# Mutating a minibinder against an AsnC family regulator

The starting design is a 71-residue minibinder that lays its first strand alongside a strand of its target, an AsnC family transcriptional regulator from Paracoccaceae. All structures and binding effects described here are computed, not measured.

Target sequence: MNTVFIQIRCKPGSTYQVADEIALRENYAELHSTSGDWDLLLKLYIPEGEDTGRFINDYILDIEGIERTHTILTFKAF

Starting design: GRRLTMATITIDFDDDGNWTITATFTFRDEDTGDTSTETITWTGNYNEDEEEFDEAMDEAEELLEEVAAQQ

The predicted pose of the binder on its target:
């Protein structure tokens, strides 16, 4: 089981629309608004057997209003 | 010698289809305590070649496993 964290920068004026779209999805995620250079922090579970990169890519490409993302993969739980 | 202390993979996307995959390895010199960082980067554009992203992800994960196994 893989957990990833995705920082999302939205186009000007799009943050609530992007957050609303994420919130309507059947997803394994938490979503938080953040301060600084990024607008949202998404915690996403990637189901066992899924291709991690493909899953993230498909998730992001489908959402209008996103300017940039930065994803951090996790590989070891302590 | 040196010891691996951190390894990570990050993925960056923009709204033009450009992507960057970055594998980062941090080591500590066991004799001096100094740290060093090695970074390998793959780039491409999803609209130009969809398979290149998948191949780069595979390469990055394989590299991470290979480096970790050297400990």

The binder's Ile9, Ile11, Phe13 and Asp15 form backbone hydrogen bonds with the target's Leu73, Thr71, Thr69 and Glu67, respectively. Beside this pairing, the binder's helix meets a target helix: binder Phe53 and Met57 rest against target Gly53, and binder Asp54 forms a salt bridge with target Arg54.

Each variant is made from, and compared with, the template, meaning the best design so far.

## Leucine 64 to phenylalanine

With leucine 64 changed to phenylalanine, predicted binding is essentially unchanged. Both side chains reach from the binder's helix to the target's Phe75. Pairing two aromatic rings brings no evident advantage, and the template keeps leucine.

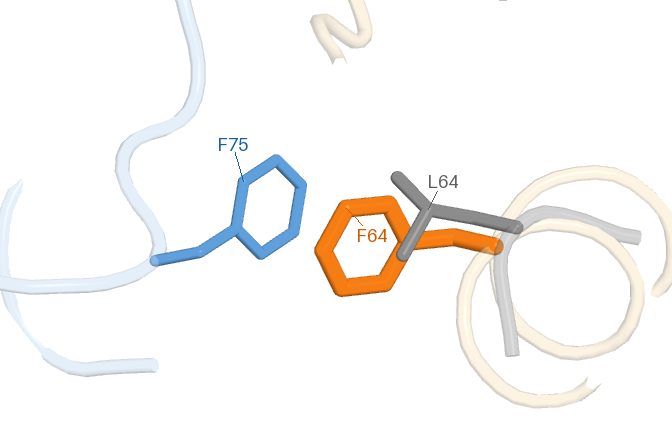
Leucine 64 to phenylalanine beside target Phe75, with the old side chain in gray, the new one in orange and the target residue in blue. Here and below, any dashes link polar atoms that lie close in one sampled model; the description keeps to bonds found in a majority of the models.

## Phenylalanine 53 to arginine

Changing phenylalanine 53 to arginine makes predicted binding deteriorate sharply. In the template, this helix residue covers the target's Gly53, where the lack of a side chain lets a flat ring approach the backbone. Arginine cannot be placed reliably, so its contacts are unknown, but a flexible, charged chain plausibly suits that surface poorly. Phenylalanine stays.

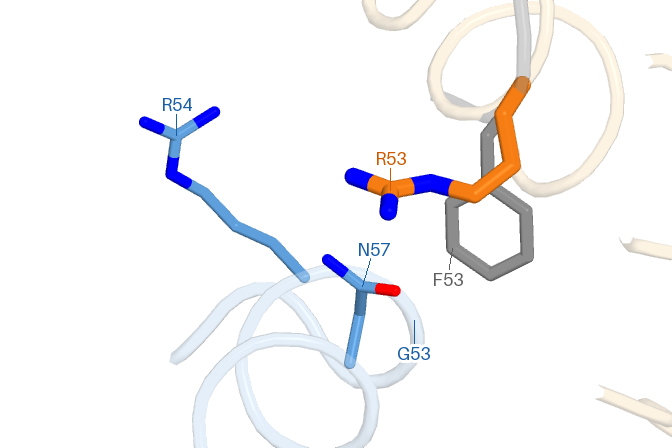
Phenylalanine 53 to arginine, with target Gly53, Arg54 and Asn57.

## Phenylalanine 53 to alanine

Against the template, phenylalanine 53 to alanine is predicted to give a poorer binder. Alanine makes no lasting contact with the target. Elsewhere, binder Met57 trades target Gly53 for Leu73, binder Asp54 comes against target Asp51, and binder Asp15 loses its packing against target Lys11. Uncovering Gly53 is a likely cause of the loss, and the template retains its ring.

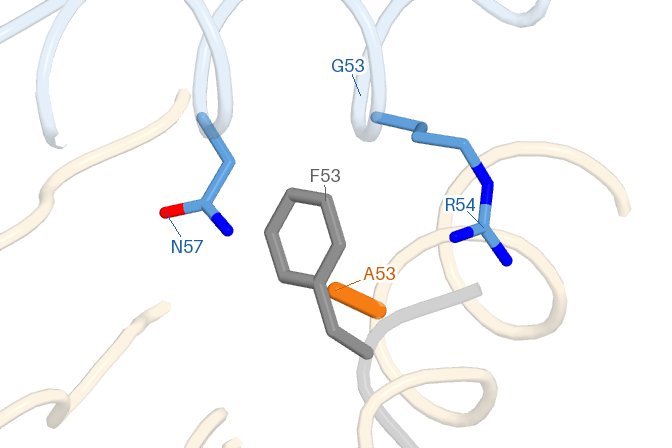
Phenylalanine 53 to alanine, with target Gly53, Arg54 and Asn57.

## Phenylalanine 13 to glutamine

Carrying phenylalanine 13 to glutamine, the modelled complex appears more stable than the template's. This strand position keeps its backbone hydrogen bond to the target's Thr69. But where phenylalanine only leans against the target's Asn57, glutamine forms a hydrogen bond with it. An amide can both donate and accept such bonds, which probably makes it a better partner for asparagine than a nonpolar ring is. Gln13 enters the template.

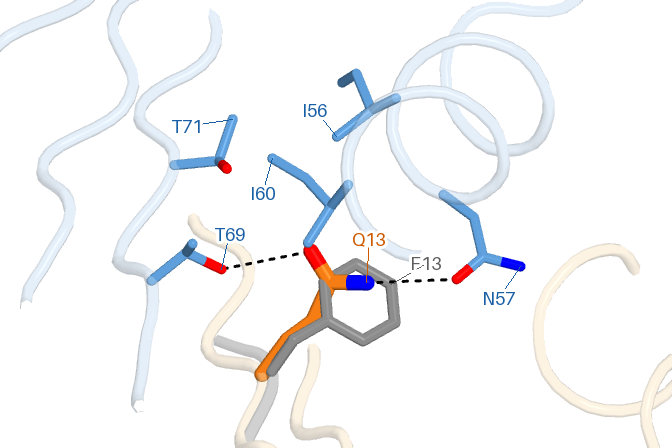
Phenylalanine 13 to glutamine, among target Ile56, Asn57, Ile60, Thr69 and Thr71.

## Methionine 57 to valine

With methionine 57 changed to valine, the binder is predicted to grip the target more tightly. Methionine touches the target's Gly53, while valine fits against both Thr52 and Gly53. Its neighbors on the binder's helix gain too: Asp54 now lies against target Arg54 and hydrogen bonds to its backbone, and Glu61 hydrogen bonds to target Thr52.

The shorter, branched side chain may let the two helices settle together more snugly, even though valine is not usually favored in a helix. Val57 joins Gln13 in the template.

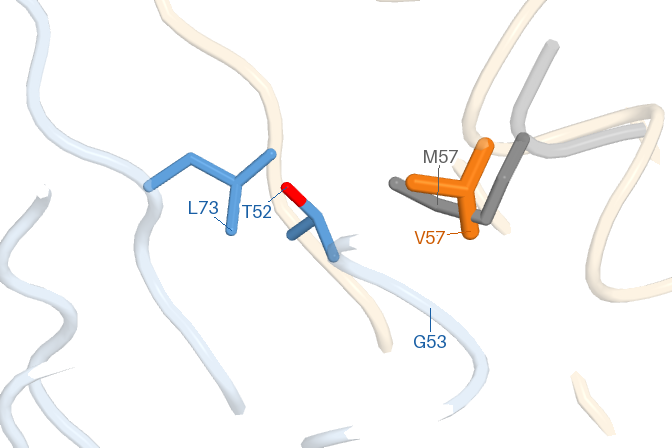
Methionine 57 to valine, with target Thr52, Gly53 and Leu73.

## Threonine 26 to valine

Threonine 26 to valine is computed to be about equivalent to the template. The mutation swaps a hydroxyl for a methyl group on the binder's second strand, where neither residue keeps in contact with the target. It is not carried forward.

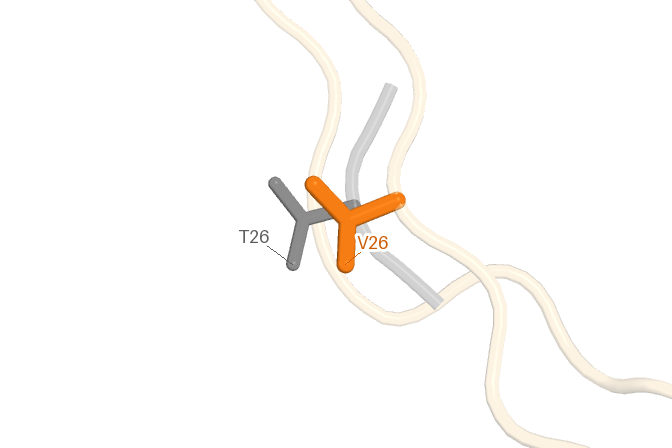
Threonine 26 to valine, with no target residue near enough to show.

## Glutamate 61 to asparagine

For the glutamate 61 to asparagine variant, binding is expected to deteriorate. From the binder's helix, glutamate hydrogen bonds to the target's Thr52 and lies against both Thr52 and Leu73. Asparagine only grazes target Leu73 and Phe75. It is polar but one carbon shorter, and probably lacks the reach to do the same job. Glutamate stays.

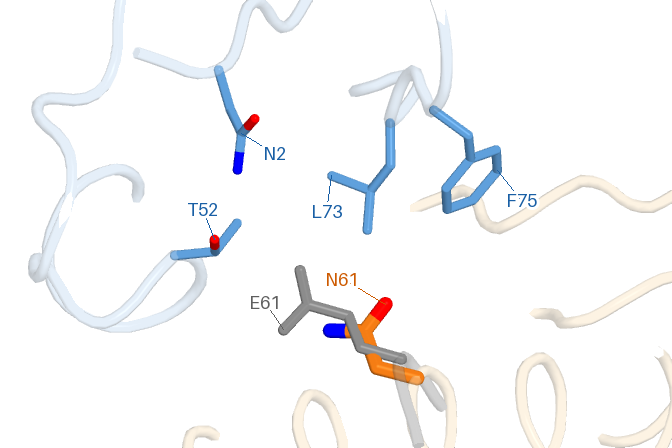
Glutamate 61 to asparagine, with target Asn2, Thr52, Leu73 and Phe75.

## Leucine 64 to alanine

Predicted binding holds steady when leucine 64 is changed to alanine. Even this small side chain still meets the target's Phe75. Together with the phenylalanine variant, that suggests size matters little here, at least among nonpolar residues. The template is left as it is.

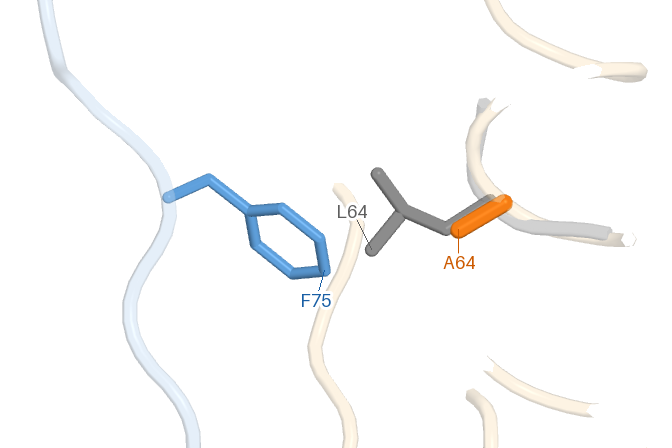
Leucine 64 to alanine, beside target Phe75.

## Glutamate 61 to proline

Glutamate 61 to proline is predicted to leave a poorer binder than the template. Proline loses the hydrogen bond and packing with the target's Thr52 and only brushes Leu73. Lacking a backbone amide hydrogen, it may also strain the binder's helix, but the loss at Thr52 is the explanation it shares with asparagine. Glu61 is retained.

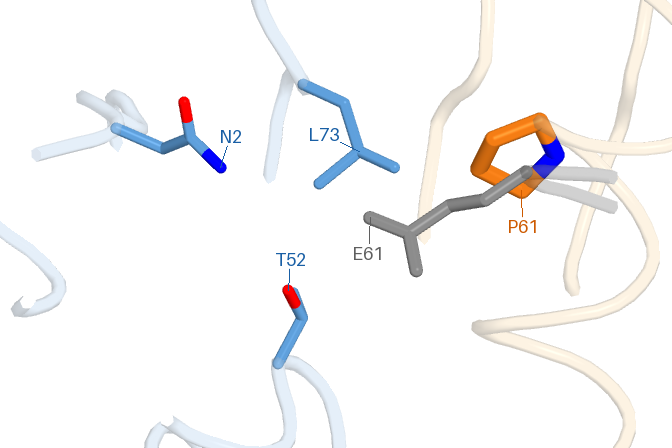
Glutamate 61 to proline, with target Asn2, Thr52 and Leu73.

## Tyrosine 46 to leucine

With tyrosine 46 changed to leucine, the modelled complex appears about as stable as before. Tyrosine extends from a binder loop onto the target's Asn57 and Leu61, whereas leucine scarcely reaches Asn57. That packing seems to contribute little, so a visible contact need not be an important one. The template keeps tyrosine.

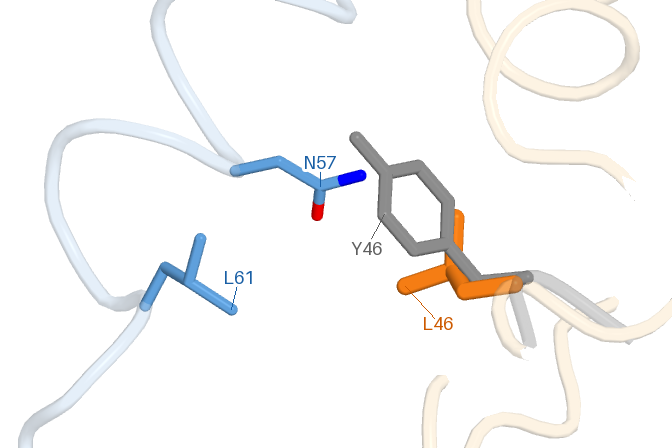
Tyrosine 46 to leucine, with target Asn57 and Leu61.

## Aspartate 58 to serine

The aspartate 58 to serine form is expected to grip the target about as tightly as the template. Aspartate on the binder's helix sits near the target's Asp51, another negative charge. Serine removes that pairing and makes only a glancing contact, yet brings no clear benefit and is not adopted.

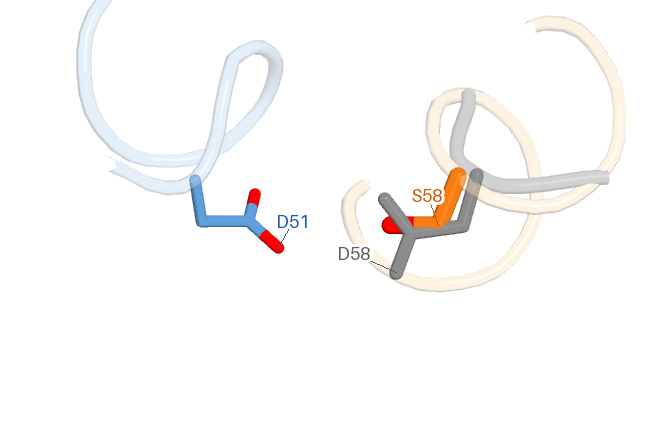
Aspartate 58 to serine, beside target Asp51.

## Aspartate 14 to asparagine

Aspartate 14 to asparagine comes out level with the template in predicted binding. Aspartate, on the binder's first strand, rests against the target's Arg68, while asparagine only skims Glu67 and Arg68. Despite the nearby arginine, the negative charge appears dispensable. The template is unchanged.

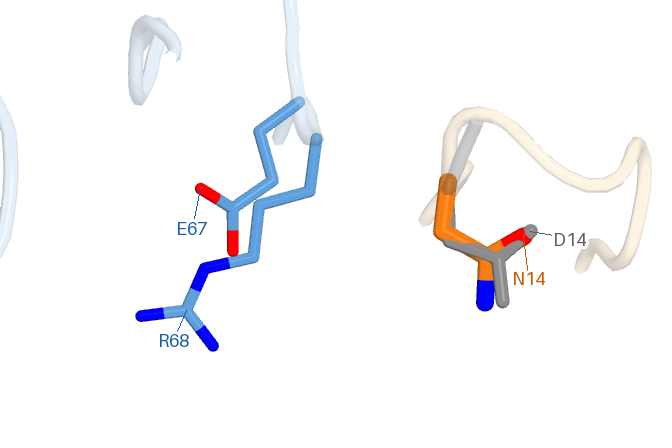
Aspartate 14 to asparagine, with target Glu67 and Arg68.

## Glutamine 13 to methionine

For glutamine 13 to methionine, computed binding worsens. The backbone bond to the target's Thr69 survives, but methionine merely touches target Asn57 where glutamine hydrogen bonds to it. Binder Asp14 also loses its packing against target Arg68. Since methionine is similarly long and flexible, the result points to glutamine's amide as the useful feature. Gln13 stays.

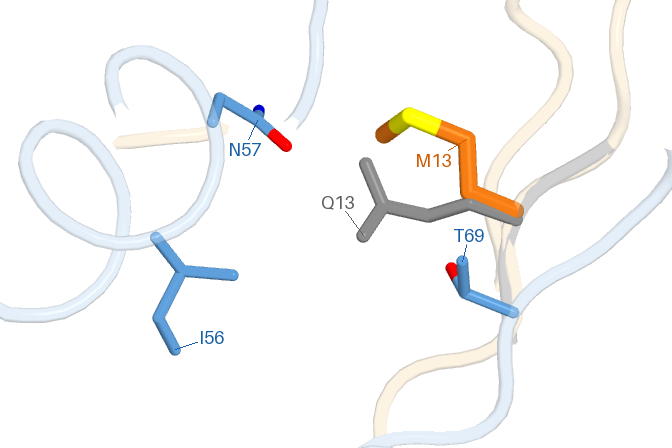
Glutamine 13 to methionine, with target Ile56, Asn57 and Thr69.

## Aspartate 58 to glutamate

On changing aspartate 58 to glutamate, predicted binding stays near the template's. The longer side chain still puts a negative charge close to the target's Asp51, so the chemistry changes little. Aspartate remains.

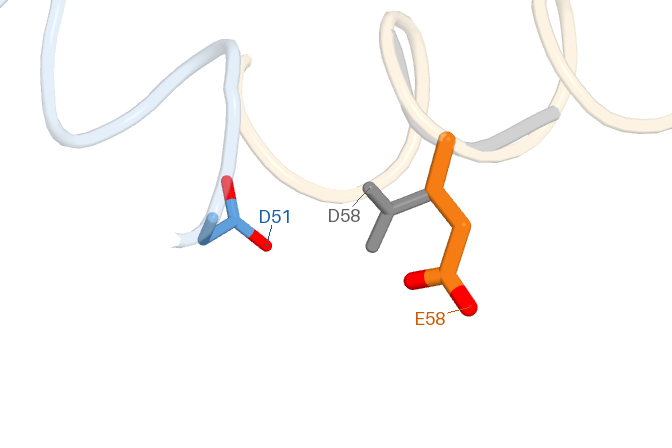
Aspartate 58 to glutamate, beside target Asp51.

## Aspartate 58 to alanine

Aspartate 58 to alanine is predicted to leave the binder much as it is. Alanine removes the charge near the target's Asp51 and has no persistent contact of its own. With serine, glutamate and alanine all making little difference, any repulsion here is probably weak, perhaps screened by water. The mutation is not kept.

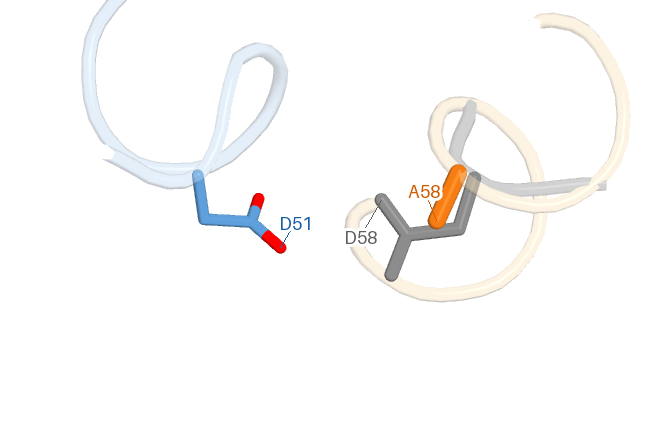
Aspartate 58 to alanine, beside target Asp51.

## Aspartate 54 to asparagine

Carrying aspartate 54 to asparagine, the computed complex looks about as stable as the template's. This helix residue still lies against the target's Arg54 and hydrogen bonds to its backbone. It loses both the salt bridge to Arg54 and the like-charge pairing with target Asp51. Those changes may offset each other, or both may be small. The template keeps aspartate.

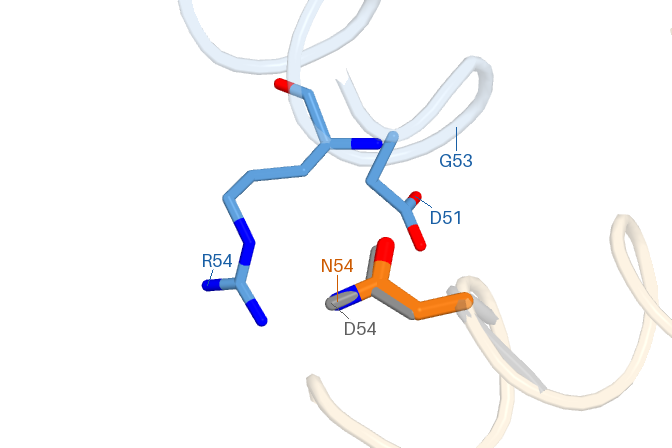
Aspartate 54 to asparagine, with target Asp51, Gly53 and Arg54.

## Glutamine 13 to tyrosine

The glutamine 13 to tyrosine form is predicted to grip the target far less tightly. Tyrosine preserves the backbone bond to target Thr69 but loses the hydrogen bond to Asn57, and binder Asp54 loses its bond to the backbone of target Arg54. The rigid ring probably cannot place its hydroxyl where glutamine places its amide, and its bulk may disturb how the helices meet. Glutamine is retained.

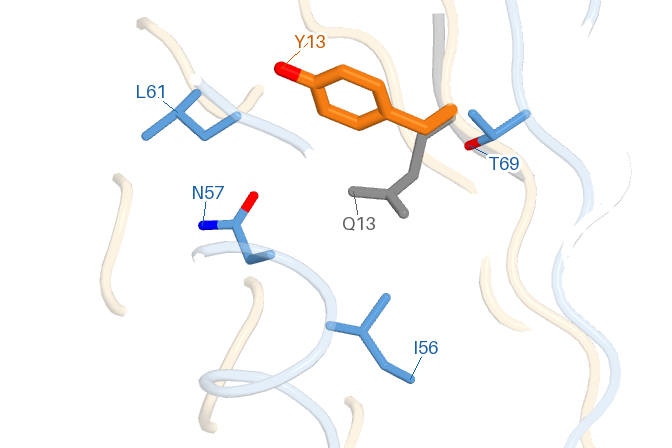
Glutamine 13 to tyrosine, with target Ile56, Asn57, Leu61 and Thr69.

## The final design

The best design carries phenylalanine 13 to glutamine and methionine 57 to valine. It is predicted to bind far better than the starting design, and its interface is modelled with confidence.

Final sequence: GRRLTMATITIDQDDDGNWTITATFTFRDEDTGDTSTETITWTGNYNEDEEEFDEAVDEAEELLEEVAAQQ

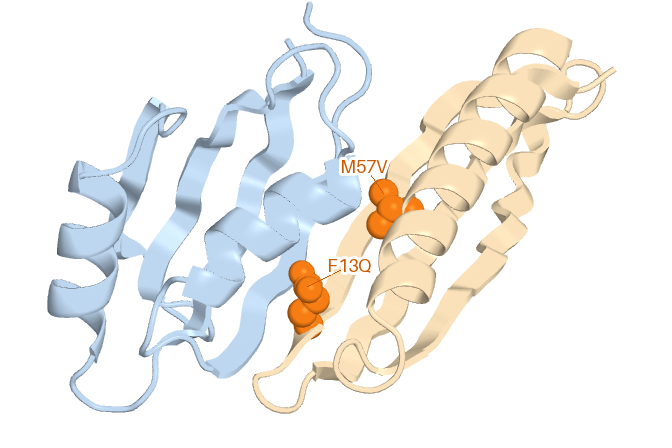
The whole final complex, with the target in pale blue, the binder in pale orange, and the binder's Gln13 and Val57 side chains as orange spheres.

## What this target wants from a binder

The predictions favor a binder that pairs a strand with the target's Glu67 to Leu73, through the backbones of binder positions 9, 11, 13 and 15. Along that stretch, binder Ile9 meets target Leu73 and Phe75, binder Asp12 hydrogen bonds to target His70, and binder Asp15 forms a salt bridge with target Lys11, though no variant tests these side chains.

The clearest preferences are for glutamine at binder position 13 to hydrogen bond with target Asn57, phenylalanine at 53 to cover target Gly53, a compact valine at 57 against target Thr52 and Gly53, and glutamate at 61 to reach target Thr52. Binder positions 14, 26, 46, 54, 58 and 64 tolerate the mutations tried, without predicted gain.

The predictions argue against aromatic rings or methionine at binder position 13, arginine or alanine at 53, a return to the longer methionine at 57, and residues at 61 that give up the contact with target Thr52.